Interviewer: The target is queuine tRNA-ribosyltransferase: MIHYHGGPITPDTCAMKAWKGRHAFISFAHSGQINLAAEYCQSFALDNGAFTAWKAAGKNKIDWSDYYEFVARWKNHPGFDFAIIPDVIDGGEEENEALLDEWPHGEFFGVPVWHMNESDERFIRLCNEYPRVAIGSCGDYDVKRPNLAVARMKDLIRYVVDAHSQPVTKLHGLRMLNPLIFTKLPLASADSTNVARNIGIDKAWSGAYAPASKETRAALMVERIESHNSPGSLAYCEQRDRFDMQLQLAV

The starting nanobody, numbered sequentially along its chain, is: QVKLQQSGGGLVQPGGSLRLSCAASESISGILFQGWYRQAPGNQRELVATIVIGGYLVYADSVKGRFTISRDNAKNTVYLQMNNLEPGDTAVYYCNLVIQIPGGLREKYWGQGTQVTVSS

Designer: All structures and outcomes here are predictions from evaluating modelled interfaces, not measurements.

Interviewer: What does K108→R do in the nanobody's CDR3?

Designer: Predicted affinity rises, making this the current lead. The lysine forms a salt bridge with the target's E107 and a hydrogen bond to its E129 backbone. Arginine instead bonds to both backbone and side chain of the target's N128, which probably suits its broad, hydrogen-rich tip. Elsewhere, the binder's K64 gains a salt bridge to the target's E121.

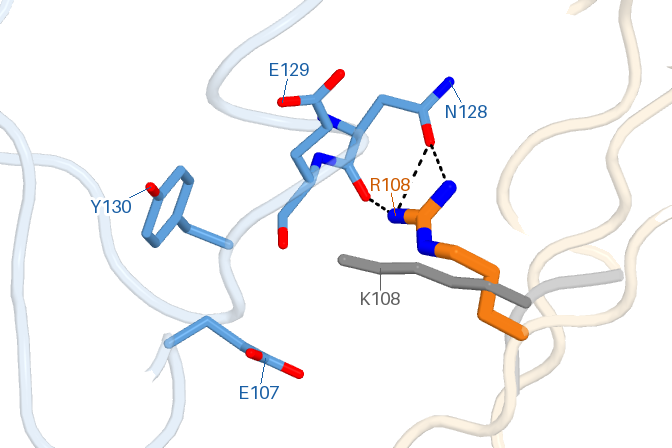
K108→R beside the target's E107, N128 and E129, with the old side chain gray, the new one orange and target residues blue. The close-ups each come from a single predicted structure, whose polar contacts are dashed; the discussion ignores those that don't recur across predictions.

Interviewer: What about L32→I and F33→I in CDR1, together with R108→S?

Designer: The variant scores far below the current lead and has no reliable placement on the target. In the lead, L32 rests on the target's V168, and F33 on its C127, N128 and V168. Losing that ring or the reach of R108 could matter, but this step cannot separate the mutations.

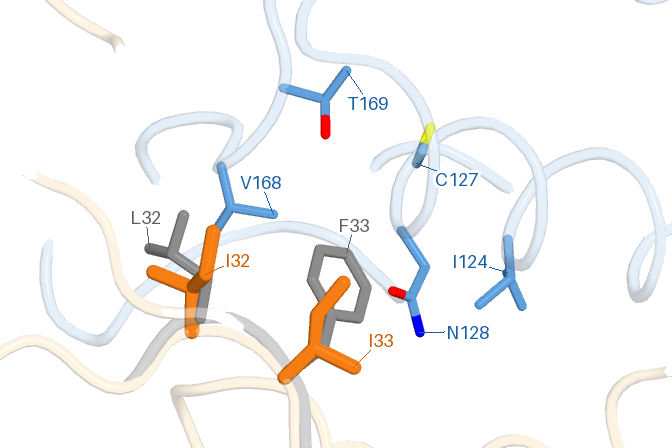
F33→I and L32→I, overlaid on the earlier pose, near the target's C127, N128 and V168.

Interviewer: How does R106→H fare in CDR3?

Designer: It is expected to hurt badly, and the binding mode becomes uncertain. R106 hydrogen-bonds to the target's backbone at C127, N128, Y130 and V168, bonds to T169 and lies against P131. Histidine is shorter and usually uncharged, so it probably cannot span that network.

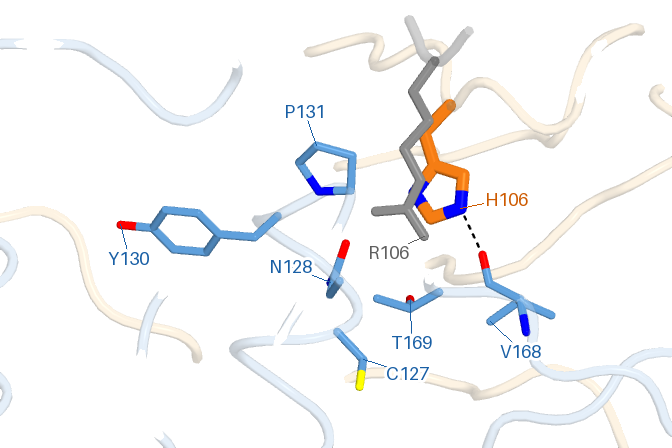
R106→H among the target's C127, N128, Y130, P131, V168 and T169.

Interviewer: And V52→F, in CDR2?

Designer: Computed binding drops sharply, with no convincing arrangement of the complex. The binder's valine sits against the target's V160, a compact nonpolar pairing. Phenylalanine is also nonpolar, but may be too bulky for the space.

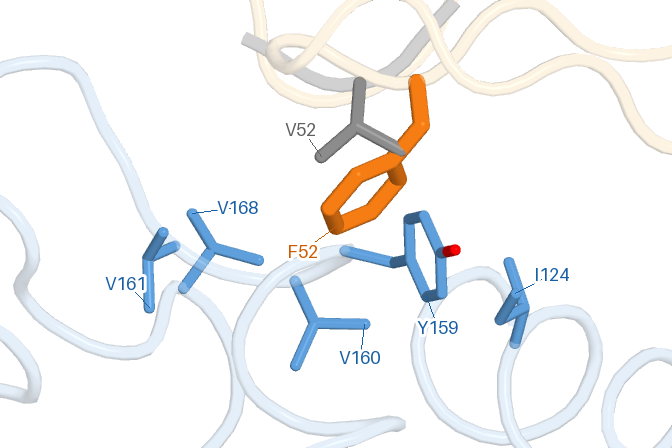
V52→F near the target's I124, Y159 and V160.

Interviewer: The next step combines G54→D, Y56→Q and Y59→F in CDR2. What happens?

Designer: It is predicted to destabilize the complex severely, leaving no dependable pose. In the lead, Y56 lies against the target's R158 and Y159, while G54 only brushes its V161 and Y59 its E121. Removing the ring at 56 or placing an acid near the target's D162 might be costly, though neither is isolated here.

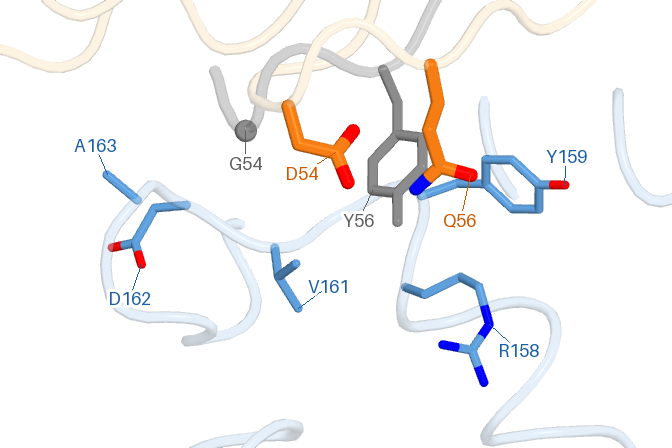
Y56→Q and G54→D beside the target's R158, Y159, V161 and D162.

Interviewer: What does R108→L do?

Designer: Predicted affinity falls steeply, and the nanobody cannot be placed with confidence. Leucine's side chain has no hydrogen-bond donors to replace arginine's bonds to the target's N128, which suggests this position needs polar chemistry.

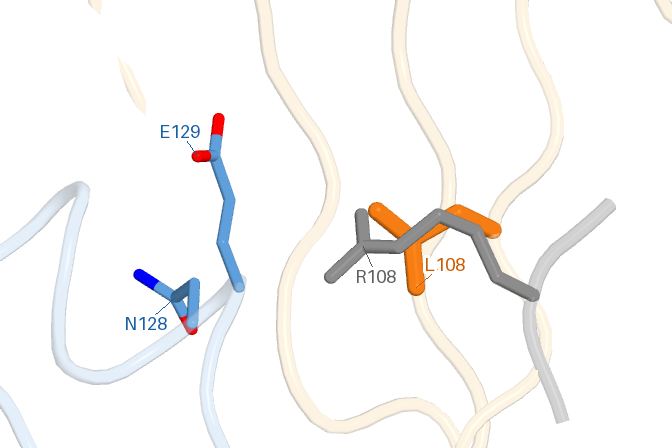
R108→L next to the target's N128 and E129.

Interviewer: How about F33→M?

Designer: It scores below the current lead. Where the ring touches the target's C127, N128 and V168, methionine touches N128 and E129. The binder's L32 and V52 pick up contacts, but R108 loses its bonds to N128, and R106 its bond to T169. The ring may help hold the surrounding interface in position.

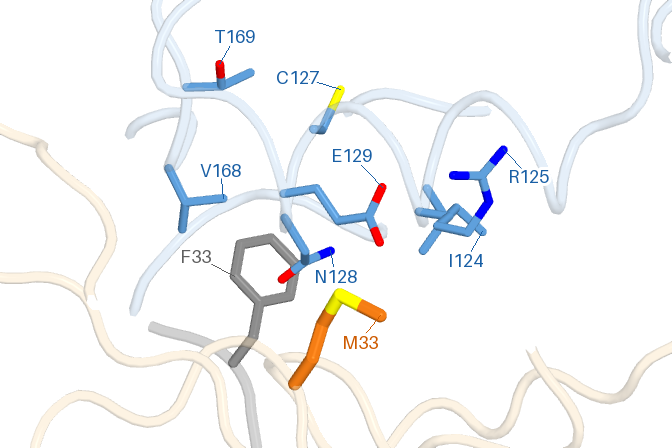
F33→M near the target's C127, N128, E129 and V168.

Interviewer: And F33→L?

Designer: Computed binding goes down a long way, and no trustworthy pose emerges. Leucine stays hydrophobic but lacks the flat face that meets the target's C127, N128 and V168. Flexible methionine may adapt better than branched leucine, but neither matches phenylalanine.

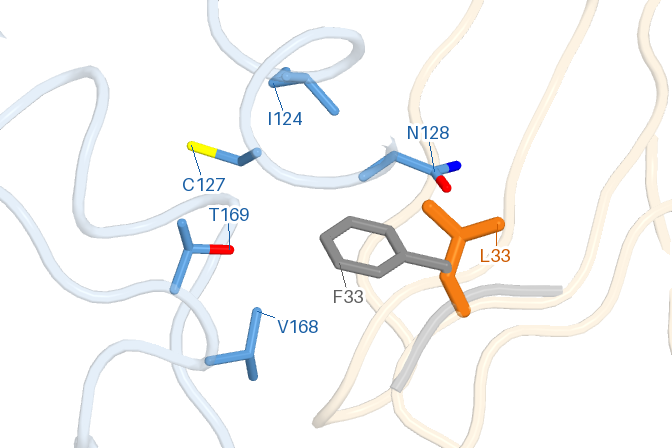
F33→L, overlaid on the earlier pose, near the target's C127, N128 and V168.

Interviewer: What comes of Y56→D alone?

Designer: It is expected to hurt. Aspartate still touches the target's Y159, but loses tyrosine's contact with R158 and forms no salt bridge in exchange. The binder's F33 and V52 gain packing, while K64 loses its salt bridge and R106 its contacts with the target's Y130 and P131. A broad ring seems more useful here than a negative charge.

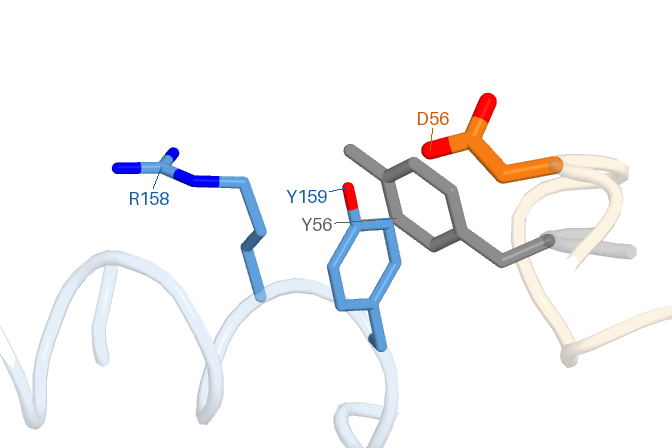
Y56→D beside the target's R158 and Y159.

Interviewer: What is the prediction for V52→L?

Designer: Predicted affinity falls. The longer side chain meets the target's Y159 in place of V160. Considering phenylalanine too, I infer that this spot has little room for anything larger than valine.

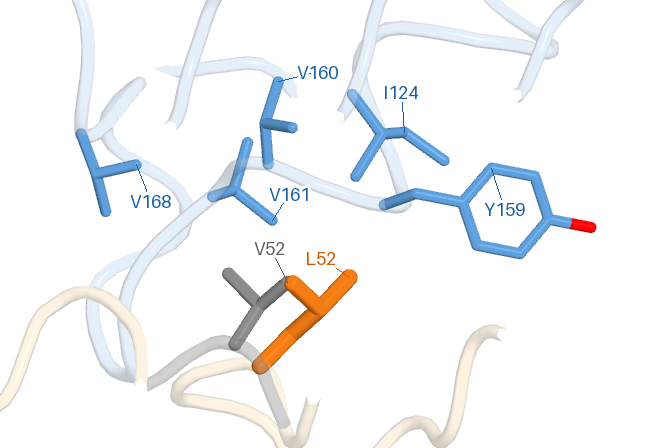
V52→L near the target's Y159 and V160.

Interviewer: What about G54→L?

Designer: It is predicted to stabilize the complex and becomes the current lead, with R108 retained. Glycine only grazes the target's V161, whereas leucine lies against V161, D162 and A163. Covering more of that loop plausibly outweighs what the binder's R106 gives up: its contact with P131 and its bonds to T169 and the V168 backbone.

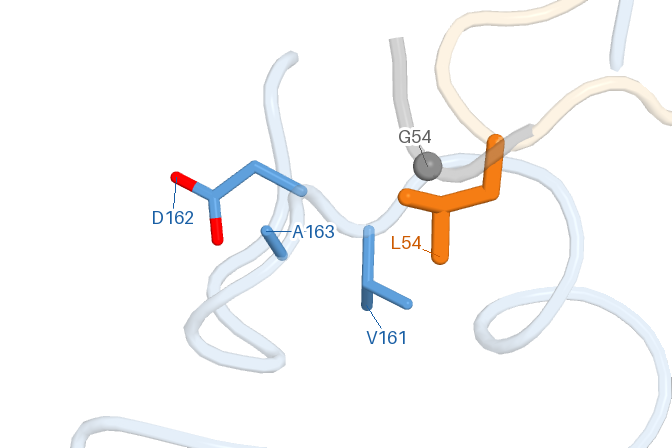
G54→L against the target's V161, D162 and A163.

Interviewer: How does L32→I do with the CDR2 mutations T50→K and V52→A?

Designer: Together they score well below the current lead, and the docking is unresolved. In the lead, L32 contacts the target's V168, T50 skims its I124 and N128, and V52 lightly touches its I124, Y159 and V160. Lysine might crowd the interface or alanine leave a gap, but the cause cannot be assigned.

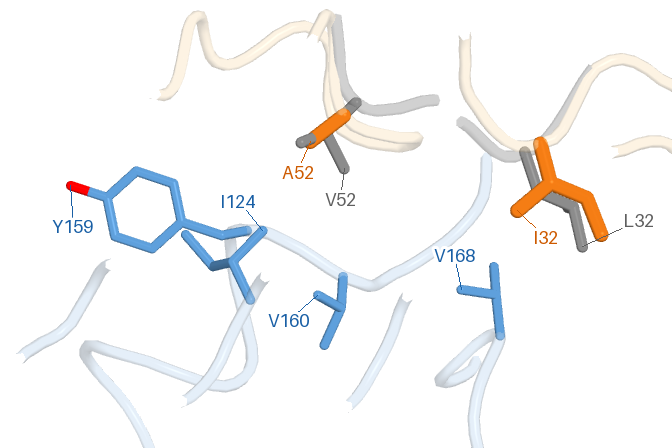
L32→I and V52→A, overlaid on the earlier pose, near the target's I124, Y159, V160 and V168.

Interviewer: What happens with R108→K, now that L54 is present?

Designer: Computed binding goes down sharply. Lysine returns to the target's E107 and E129 backbone, giving up the bonds to N128, and the binder's framework residue Y37 loses its hydrogen bond to E129. Positive charge alone appears insufficient, even with a salt bridge, and arginine's bonding geometry is the likelier advantage.

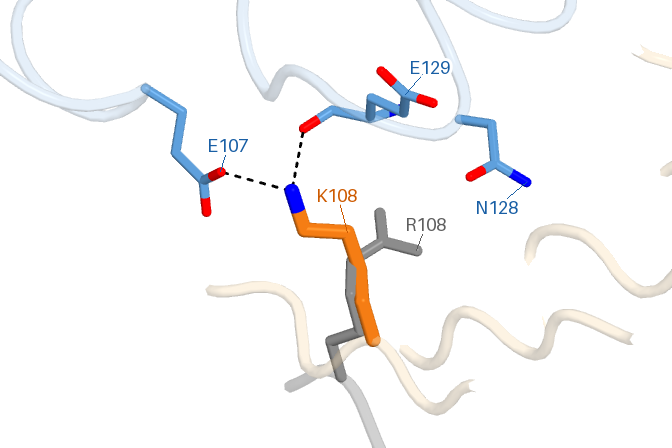
R108→K beside the target's E107, N128 and E129.

Interviewer: And L32→I with I53→T and L54→S?

Designer: Predicted affinity rises, so this becomes the current lead. I32 keeps the contact with the target's V168. In CDR2, T53 retains isoleucine's contact with the target's D162 but leaves V168, and S54 trades leucine's packing for a hydrogen bond to the target's Y159 backbone. The binder's V52 settles against V160, Y56 reaches I124, and R106 regains P131. Small polar residues may suit this partly acidic loop, but the credit belongs to the combination.

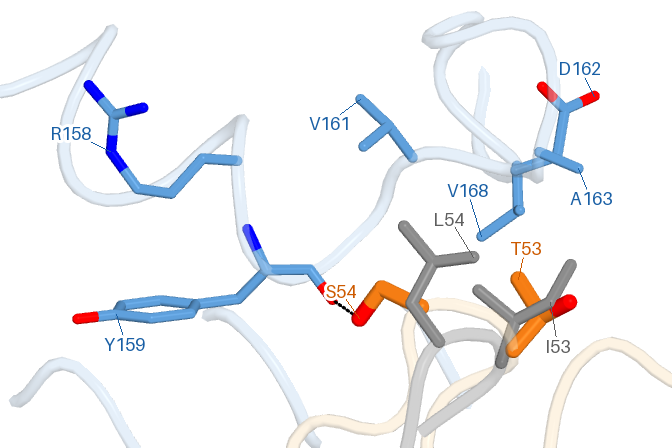
L54→S and I53→T near the target's Y159, V161, D162 and V168.

Interviewer: What does I32→K do?

Designer: It is expected to hurt greatly, so the current lead stands. Lysine still touches the target's V168 and adds a salt bridge to its D162, so the contacts do not explain the loss. Stripping water from the charged group may cost more than the pairing returns.

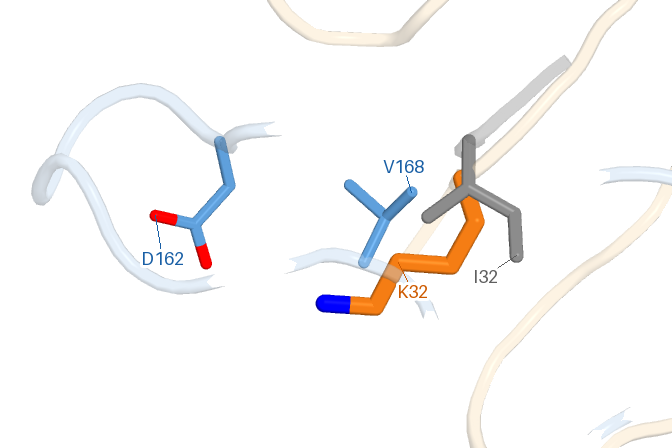
I32→K beside the target's D162 and V168.

Interviewer: Which design comes out best overall?

Designer: The one carrying L32→I, I53→T, G54→S and K108→R. It scores far above the start, with a moderately confident predicted interface: QVKLQQSGGGLVQPGGSLRLSCAASESISGIIFQGWYRQAPGNQRELVATIVTSGYLVYADSVKGRFTISRDNAKNTVYLQMNNLEPGDTAVYYCNLVIQIPGGLRERYWGQGTQVTVSS

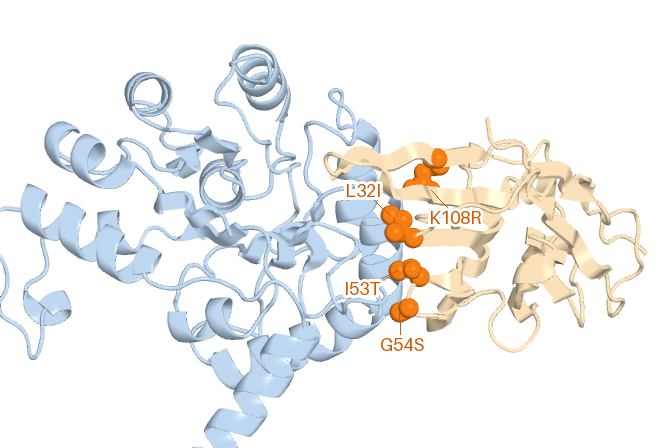
The final complex, with the target pale blue, the binder pale orange and side chains that differ from the start as orange spheres.

Interviewer: What does this target want from a binder?

Designer: The predictions favor arginine at both 106 and 108 in CDR3. R106 ties the target's backbone around C127 to Y130 to its V168 and T169, while R108 bonds to its N128. In CDR1, they favor phenylalanine at 33, against the target's C127, N128 and V168, and an aliphatic residue at 32, against V168.

In CDR2, they favor compact valine at 52, facing the target's V160, and tyrosine at 56, facing its I124 and Y159. Position 54 is more flexible: leucine improves on glycine, and serine does well alongside T53 and I32. The framework adds support, with Y37 bonding to the target's E129 and K64 pairing with its E121.

The predictions argue against replacing either arginine, removing the rings at 33 or 56, enlarging 52, or putting lysine at 32. A salt bridge alone is no reason to accept a mutation here, as close packing and well-placed hydrogen bonds appear to matter more.